# Side-chain changes in a nanobody against a cold shock domain-containing protein

The target was a cold shock domain-containing protein from the bacterial candidate phyla.

Target sequence: MIGSIKRLTDKGFGFIGVEGEEKDLFFHSSALVGVAFDELREGDAVSFETEDSDKGPRATNVQLASDDQSADADEDVA

Starting nanobody, numbered sequentially along the chain: QVQLVESVGGLVQPGDSLRLSCAASGPRVSSYNRAWFRQVPGKEREFVSHISFTGGTYYADSVEGRFTISRDSAKRTVYLQMNTLAPEDTAAYYCAAKRGFPSNRDDPEEYQSWGQGTLVTVSS

Every structure and binding outcome described here was computed rather than measured.

## CDR2 and the surface around target Asp44

The first step made the change G56R in the binder's CDR2, where Gly56 had no steady contact with the target. G56R rendered the binder neither more nor less potent in the prediction, and the starting design remained the incumbent, the best design so far. The variant could not be placed reliably on the target, so the role of the arginine was unresolved.

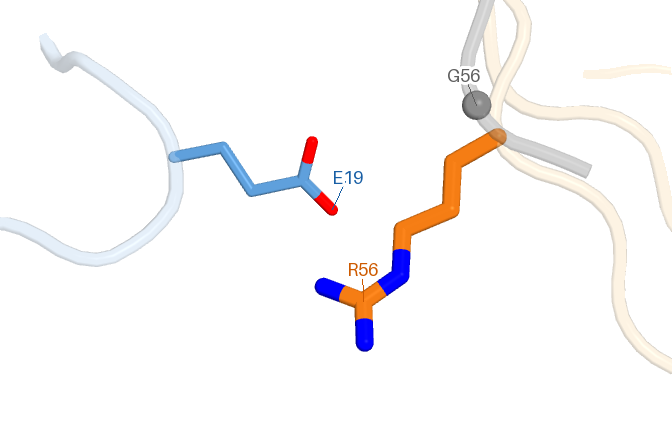
The G56R change is shown with target Glu19, with the old side chain in gray, the new one in orange and target residues in blue. Dashes in these pictures mark polar contacts in a single prediction; the text goes by what most predictions agree on, which may be fewer bonds.

Step 2 combined S31E in CDR1 with R99D in CDR3. Ser31 had rested against target Asp44 and Ala45 and hydrogen-bonded to the Ala45 backbone. Arg99 had lain along target Arg41 and Gly43, with a hydrogen bond to the Glu42 backbone and a salt bridge to Asp44. The variant was predicted to engage the target less strongly than the incumbent did and was dropped. No dependable pose emerged. Both changes put negative charge where the old residues had met Asp44, so repulsion was a plausible cause.

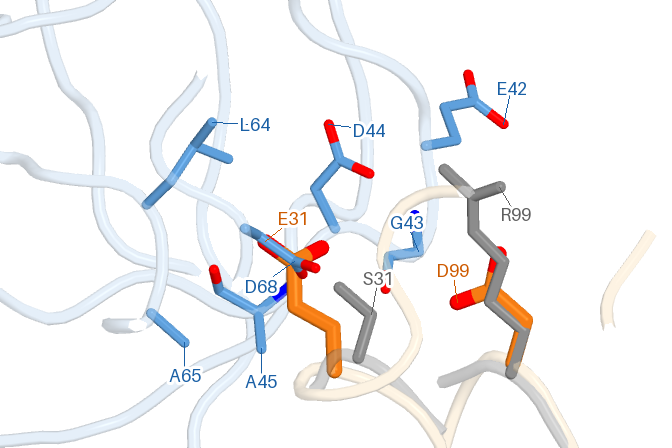
S31E and R99D are laid onto the earlier design's pose, with target Glu42, Gly43, Asp44 and Ala45.

Step 3 tested R99K alone, replacing the same arginine that had reached target Arg41, Glu42, Gly43 and Asp44. R99K left the nanobody a far stronger predicted binder, and this variant became the incumbent. Lys99 lay against Gly43 and Asp44 and kept the salt bridge, while giving up the contacts with Arg41 and Glu42. Its compact amine may have served Asp44 without crowding positive charge against the target's own Arg41.

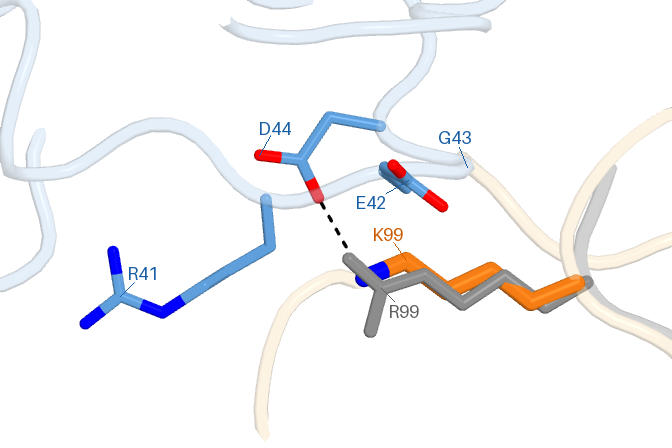
R99K is shown with target Arg41, Glu42, Gly43 and Asp44.

Step 4 paired S30G with F53L. Binder Ser30 had touched target Asp67 and hydrogen-bonded to Asp68 through side chain and backbone, while Phe53 in CDR2 had covered target Ile2, Gly3, Ser4 and Ala45. The pair rendered the binder more potent in the prediction, and both changes were carried forward. Gly30 kept the backbone bond to Asp68, and Leu53 only grazed the patch that the ring had covered. Elsewhere, binder Ser52 gained a hydrogen bond to target Glu19, Thr54 met target Ile2, and Phe101 reached target Gly3. Smaller side chains may have let the loops settle closer, although neither change could be credited alone.

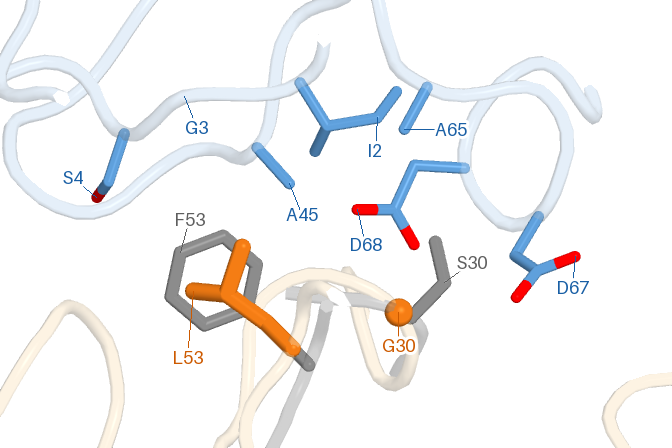
F53L and S30G are shown with target Ile2, Gly3, Ser4, Ala45, Asp67 and Asp68.

## CDR3

Step 5 introduced K99N and F101K. Lys99 had held the salt bridge to target Asp44, and Phe101 had lain across target Gly3, Ser4, Val18 and Glu19. The variant was computed to engage the target far less strongly than the incumbent did and was set aside. Its position on the target was uncertain. Asparagine could not form the salt bridge and lysine offered no flat nonpolar face, so either loss may have contributed.

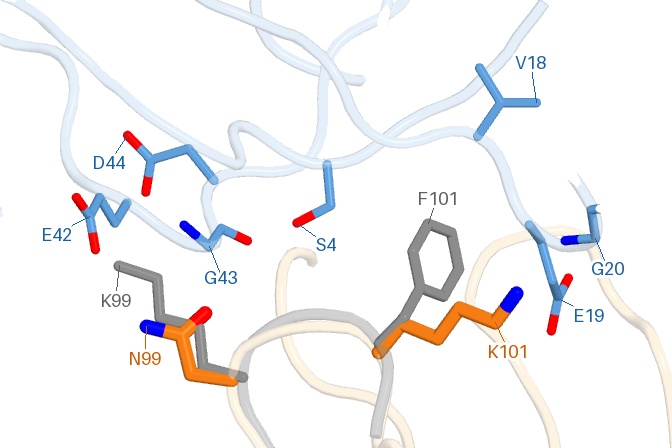
F101K and K99N are laid onto the earlier design's pose, with target Ser4, Val18, Glu19, Gly43 and Asp44.

Step 6 made the single change F101I, at the ring that had spanned target Gly3, Ser4, Val18 and Glu19. F101I left the nanobody a weaker predicted binder, and Phe101 was retained. Ile101 contacted Ser4, Gly17, Val18 and Glu19, but it lost Gly3 and the pose shifted. Hydrophobicity alone was evidently insufficient. Glycine exposes the backbone of a strand, and a broad ring probably fitted that surface better than a branched chain.

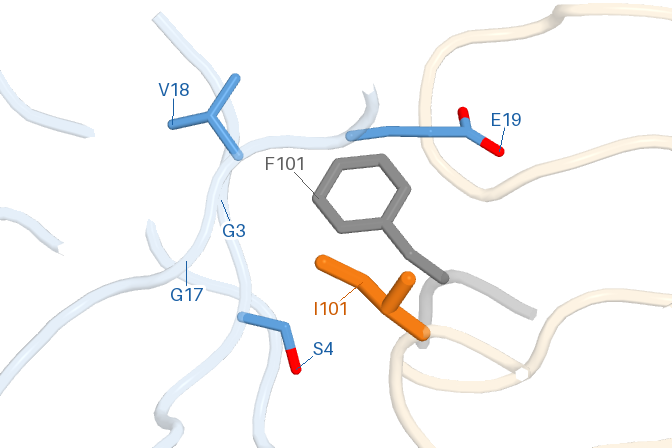
F101I is shown with target Gly3, Ser4, Gly17, Val18 and Glu19.

## CDR1 and accompanying positions

Step 7 tested S31T. In the incumbent, Ser31 sat against target Asp44 and Ala45, hydrogen-bonded to the Ala45 backbone, and bonded to Asp68 through both backbone and side chain. S31T rendered the binder far less potent in the prediction and was not kept. No well-defined complex was obtained. Threonine retains the hydroxyl and adds only a methyl group, which suggested that the site had little room or required a precise hydroxyl orientation.

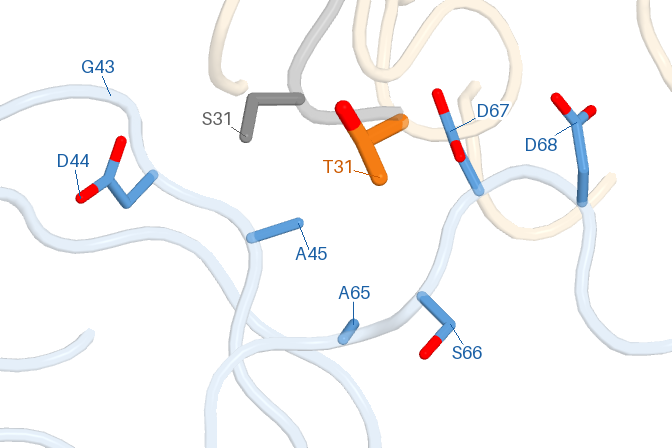
S31T is shown with target Gly43, Asp44, Ala45, Asp67 and Asp68.

Step 8 combined S31G with Y58K in CDR2. Ser31 had supplied the bonds to target Ala45 and Asp68, whereas Tyr58 had only brushed target Glu19. The variant was predicted to engage the target far less strongly than the incumbent did and was discarded. It had no reliable pose. Glycine would have avoided crowding at position 31 but lacked the hydroxyl, a possible explanation that could not be separated from the effect of Y58K.

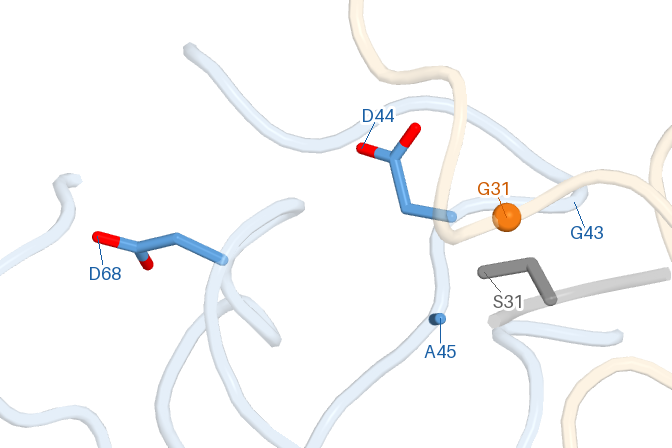
S31G is shown with target Gly43, Asp44, Ala45 and Asp68.

Step 9 joined S31E to T54R. Besides Ser31, seated at target Asp44 and Ala45, this replaced Thr54, which had touched target Ile2 and hydrogen-bonded to Glu19. The changes left the nanobody a far weaker predicted binder, and the incumbent stood. The binding mode was undetermined. Glutamate at position 31 would have faced acidic residues, and arginine, although opposite in charge to Glu19, may have been too long for the space that threonine had filled.

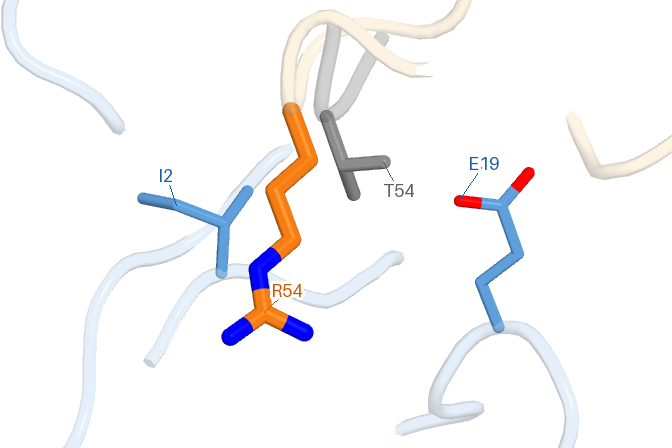
T54R is laid onto the earlier design's pose, with target Ile2 and Glu19.

Step 10 made G30A and K99I. Gly30 had formed a backbone hydrogen bond to target Asp68, and Lys99 had contacted target Gly43 and paired with Asp44. The pair rendered the binder far less potent in the prediction and was rejected. The pose shifted, leaving Ala30 in faint contact with target Ala45, Ser66 and Ser70, and Ile99 against Gly43 alone. Binder Tyr58 gained a hydrogen bond to Glu19, but binder Arg28 lost target Glu39 and Leu64 and moved against the like-charged target Arg41. The cost may have come from this wider rearrangement as much as from the missing salt bridge.

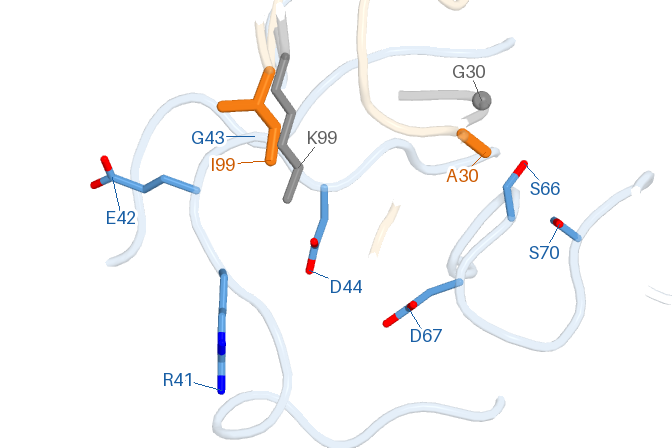
K99I and G30A are shown with target Arg41, Gly43, Asp44, Ser66, Asp67 and Ser70.

Step 11 combined S31R with K99R, replacing two residues that had both touched target Asp44. The variant was computed to engage the target far less strongly than the incumbent did and was not pursued. It could not be positioned with confidence. K99R undid the favorable change of step 3, and arginine was probably too bulky for position 31. Positive charge near an acidic surface was therefore no guarantee of a better prediction.

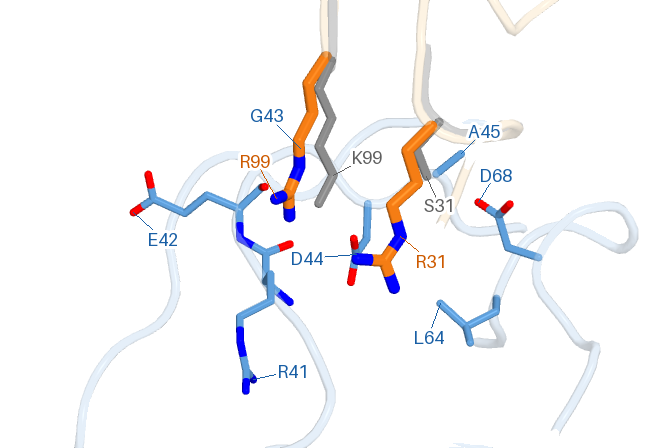
S31R and K99R are laid onto the earlier design's pose, with target Arg41, Gly43, Asp44, Ala45 and Asp68.

Step 12 tested R28P in CDR1. Arg28 had formed a salt bridge with target Asp44, hydrogen-bonded to the Glu39 backbone and lain against Leu64 and Asp68. R28P left the nanobody a far weaker predicted binder, so the arginine stayed. No trustworthy pose was found. Proline lacked the reach and charge needed for those contacts, and its constrained backbone may also have distorted the loop.

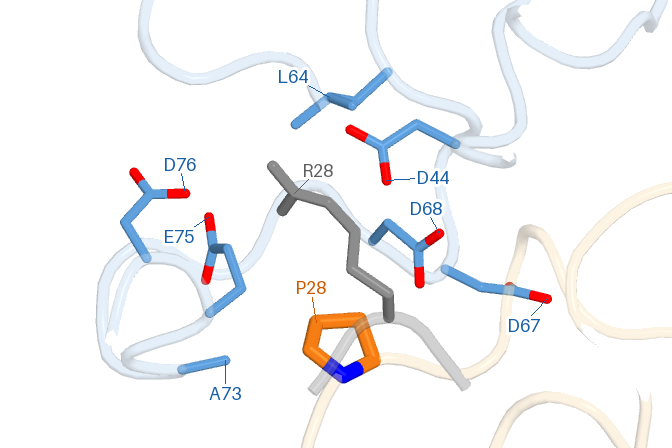
R28P is laid onto the earlier design's pose, with target Asp44, Leu64, Asp67 and Asp68.

Step 13 paired R28W with S52G. Arg28 had linked target Glu39, Asp44, Leu64 and Asp68, and Ser52 had hydrogen-bonded to target Glu19. The changes rendered the binder far less potent in the prediction, and neither was kept. The placement was again uncertain. Tryptophan offered bulk but no charge for Asp44, consistent with the proline result, though the missing Ser52 hydroxyl may also have mattered.

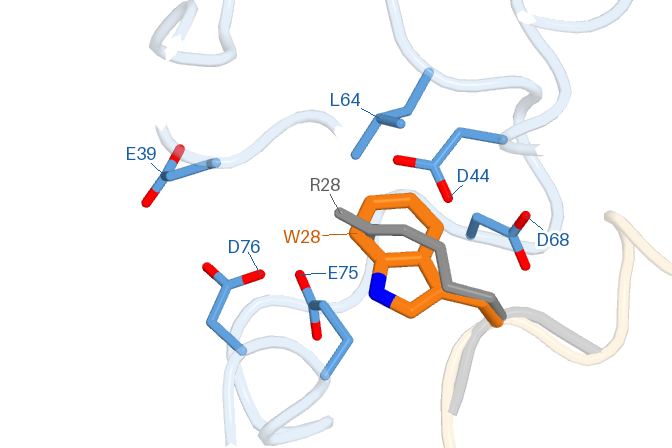
R28W is laid onto the earlier design's pose, with target Glu39, Asp44, Leu64 and Asp68.

## The surroundings of target Glu19 and the flanking loops

Step 14 combined L53I with G56R. Leu53 had made only light contact with target Ile2, Gly3, Ser4 and Ala45, and Gly56 had no steady partner. The variant was predicted to engage the target more strongly than the incumbent did and took its place. Ile53 rested firmly against Ile2, Ser4 and Ala45. Arg56 lay along target Glu19, forming a salt bridge with its side chain and a hydrogen bond with its backbone. Binder Tyr58 also gained a hydrogen bond to Glu19, while Arg28 lost its bond to target Glu39. Closer packing and charge pairing could both have helped. Because G56R had been neutral in step 1, any benefit from it probably depended on Ile53 or on the changes adopted in between.

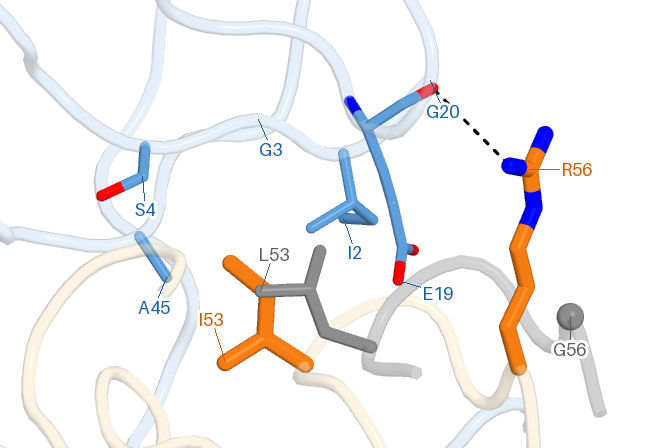
L53I and G56R are shown with target Ile2, Gly3, Ser4, Glu19, Gly20 and Ala45.

Step 15 introduced G30I and K99L. Gly30 had by then only skimmed target Ala45 and Asp67, while Lys99 had kept its contact with Gly43 and its salt bridge to Asp44. The pair left the nanobody about as good a predicted binder, and the incumbent was unchanged. Ile30 lay against target Ser66 and Asp67, and Leu99 touched only Gly43. The salt bridge from position 99 was thus dispensable in this setting. New packing at position 30 or the strengthened CDR2 contacts may have compensated, but the contacts did not settle why this differed so much from step 10.

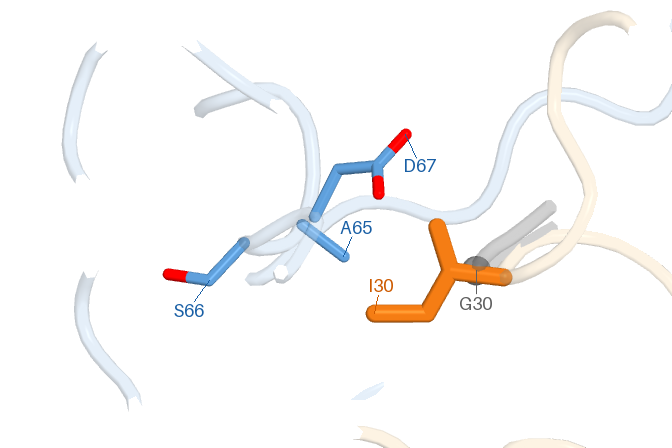
G30I is shown with target Ala65, Ser66 and Asp67.

Step 16 made S52Y and F101H. Ser52 had hydrogen-bonded to target Glu19, and Phe101 had covered target Gly3, Ser4, Gly17, Val18 and Glu19. The changes rendered the binder far less potent in the prediction and were dropped. No reliable pose resulted. Tyrosine may have been too large for the serine's place, and histidine, although flat, was smaller and more polar than phenylalanine.

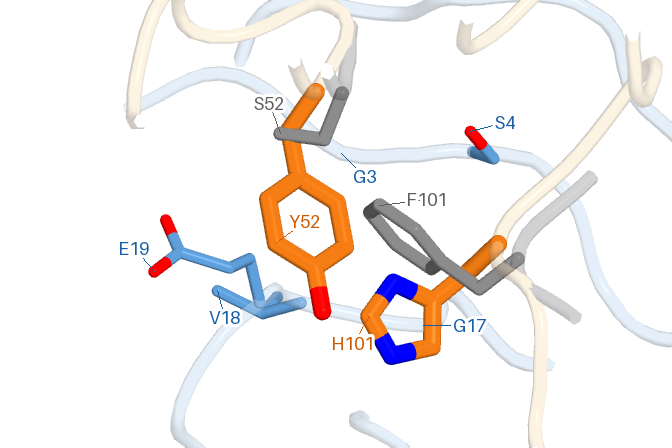
F101H and S52Y are shown with target Gly3, Ser4, Gly17, Val18 and Glu19.

## The complete interface

The best design was that of step 14, which differed from the start by S30G, F53I, G56R and R99K. It was predicted to bind far more strongly than the starting nanobody, and its interface was modelled with confidence.

Final sequence: QVQLVESVGGLVQPGDSLRLSCAASGPRVGSYNRAWFRQVPGKEREFVSHISITGRTYYADSVEGRFTISRDSAKRTVYLQMNTLAPEDTAAYYCAAKKGFPSNRDDPEEYQSWGQGTLVTVSS

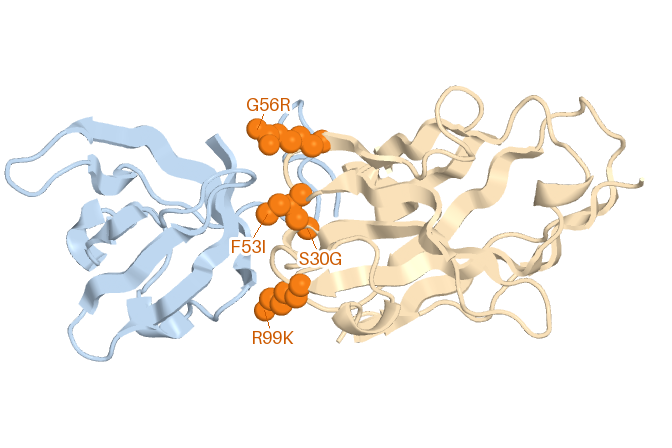
The whole final complex is shown with the target in pale blue, the binder in pale orange and the side chains that differ from the start as orange spheres.

The predictions favored a binder that met two acidic target residues and covered the strand surface near them. At target Asp44 they favored arginine at binder position 28, which also reached Leu64, and lysine rather than arginine at 99, although leucine there was tolerated alongside Ile30. Position 31 called for serine, small enough to fit and able to bond to the Ala45 backbone. Target Glu19 was best served by hydroxyls at binder positions 52, 54 and 58, together with arginine at 56. The strand surface favored isoleucine at 53, against target Ile2, Ser4 and Ala45, and phenylalanine at 101, across Gly3, Ser4 and Gly17 to Glu19.

The predictions argued most directly against proline at 28, threonine at 31 and isoleucine at 101. With less certainty, since these changes came in pairs, they also disfavored acidic residues facing Asp44, any other replacement tried for Arg28 or Ser31, bulky side chains at 52 or 54, and polar substitutes for Phe101.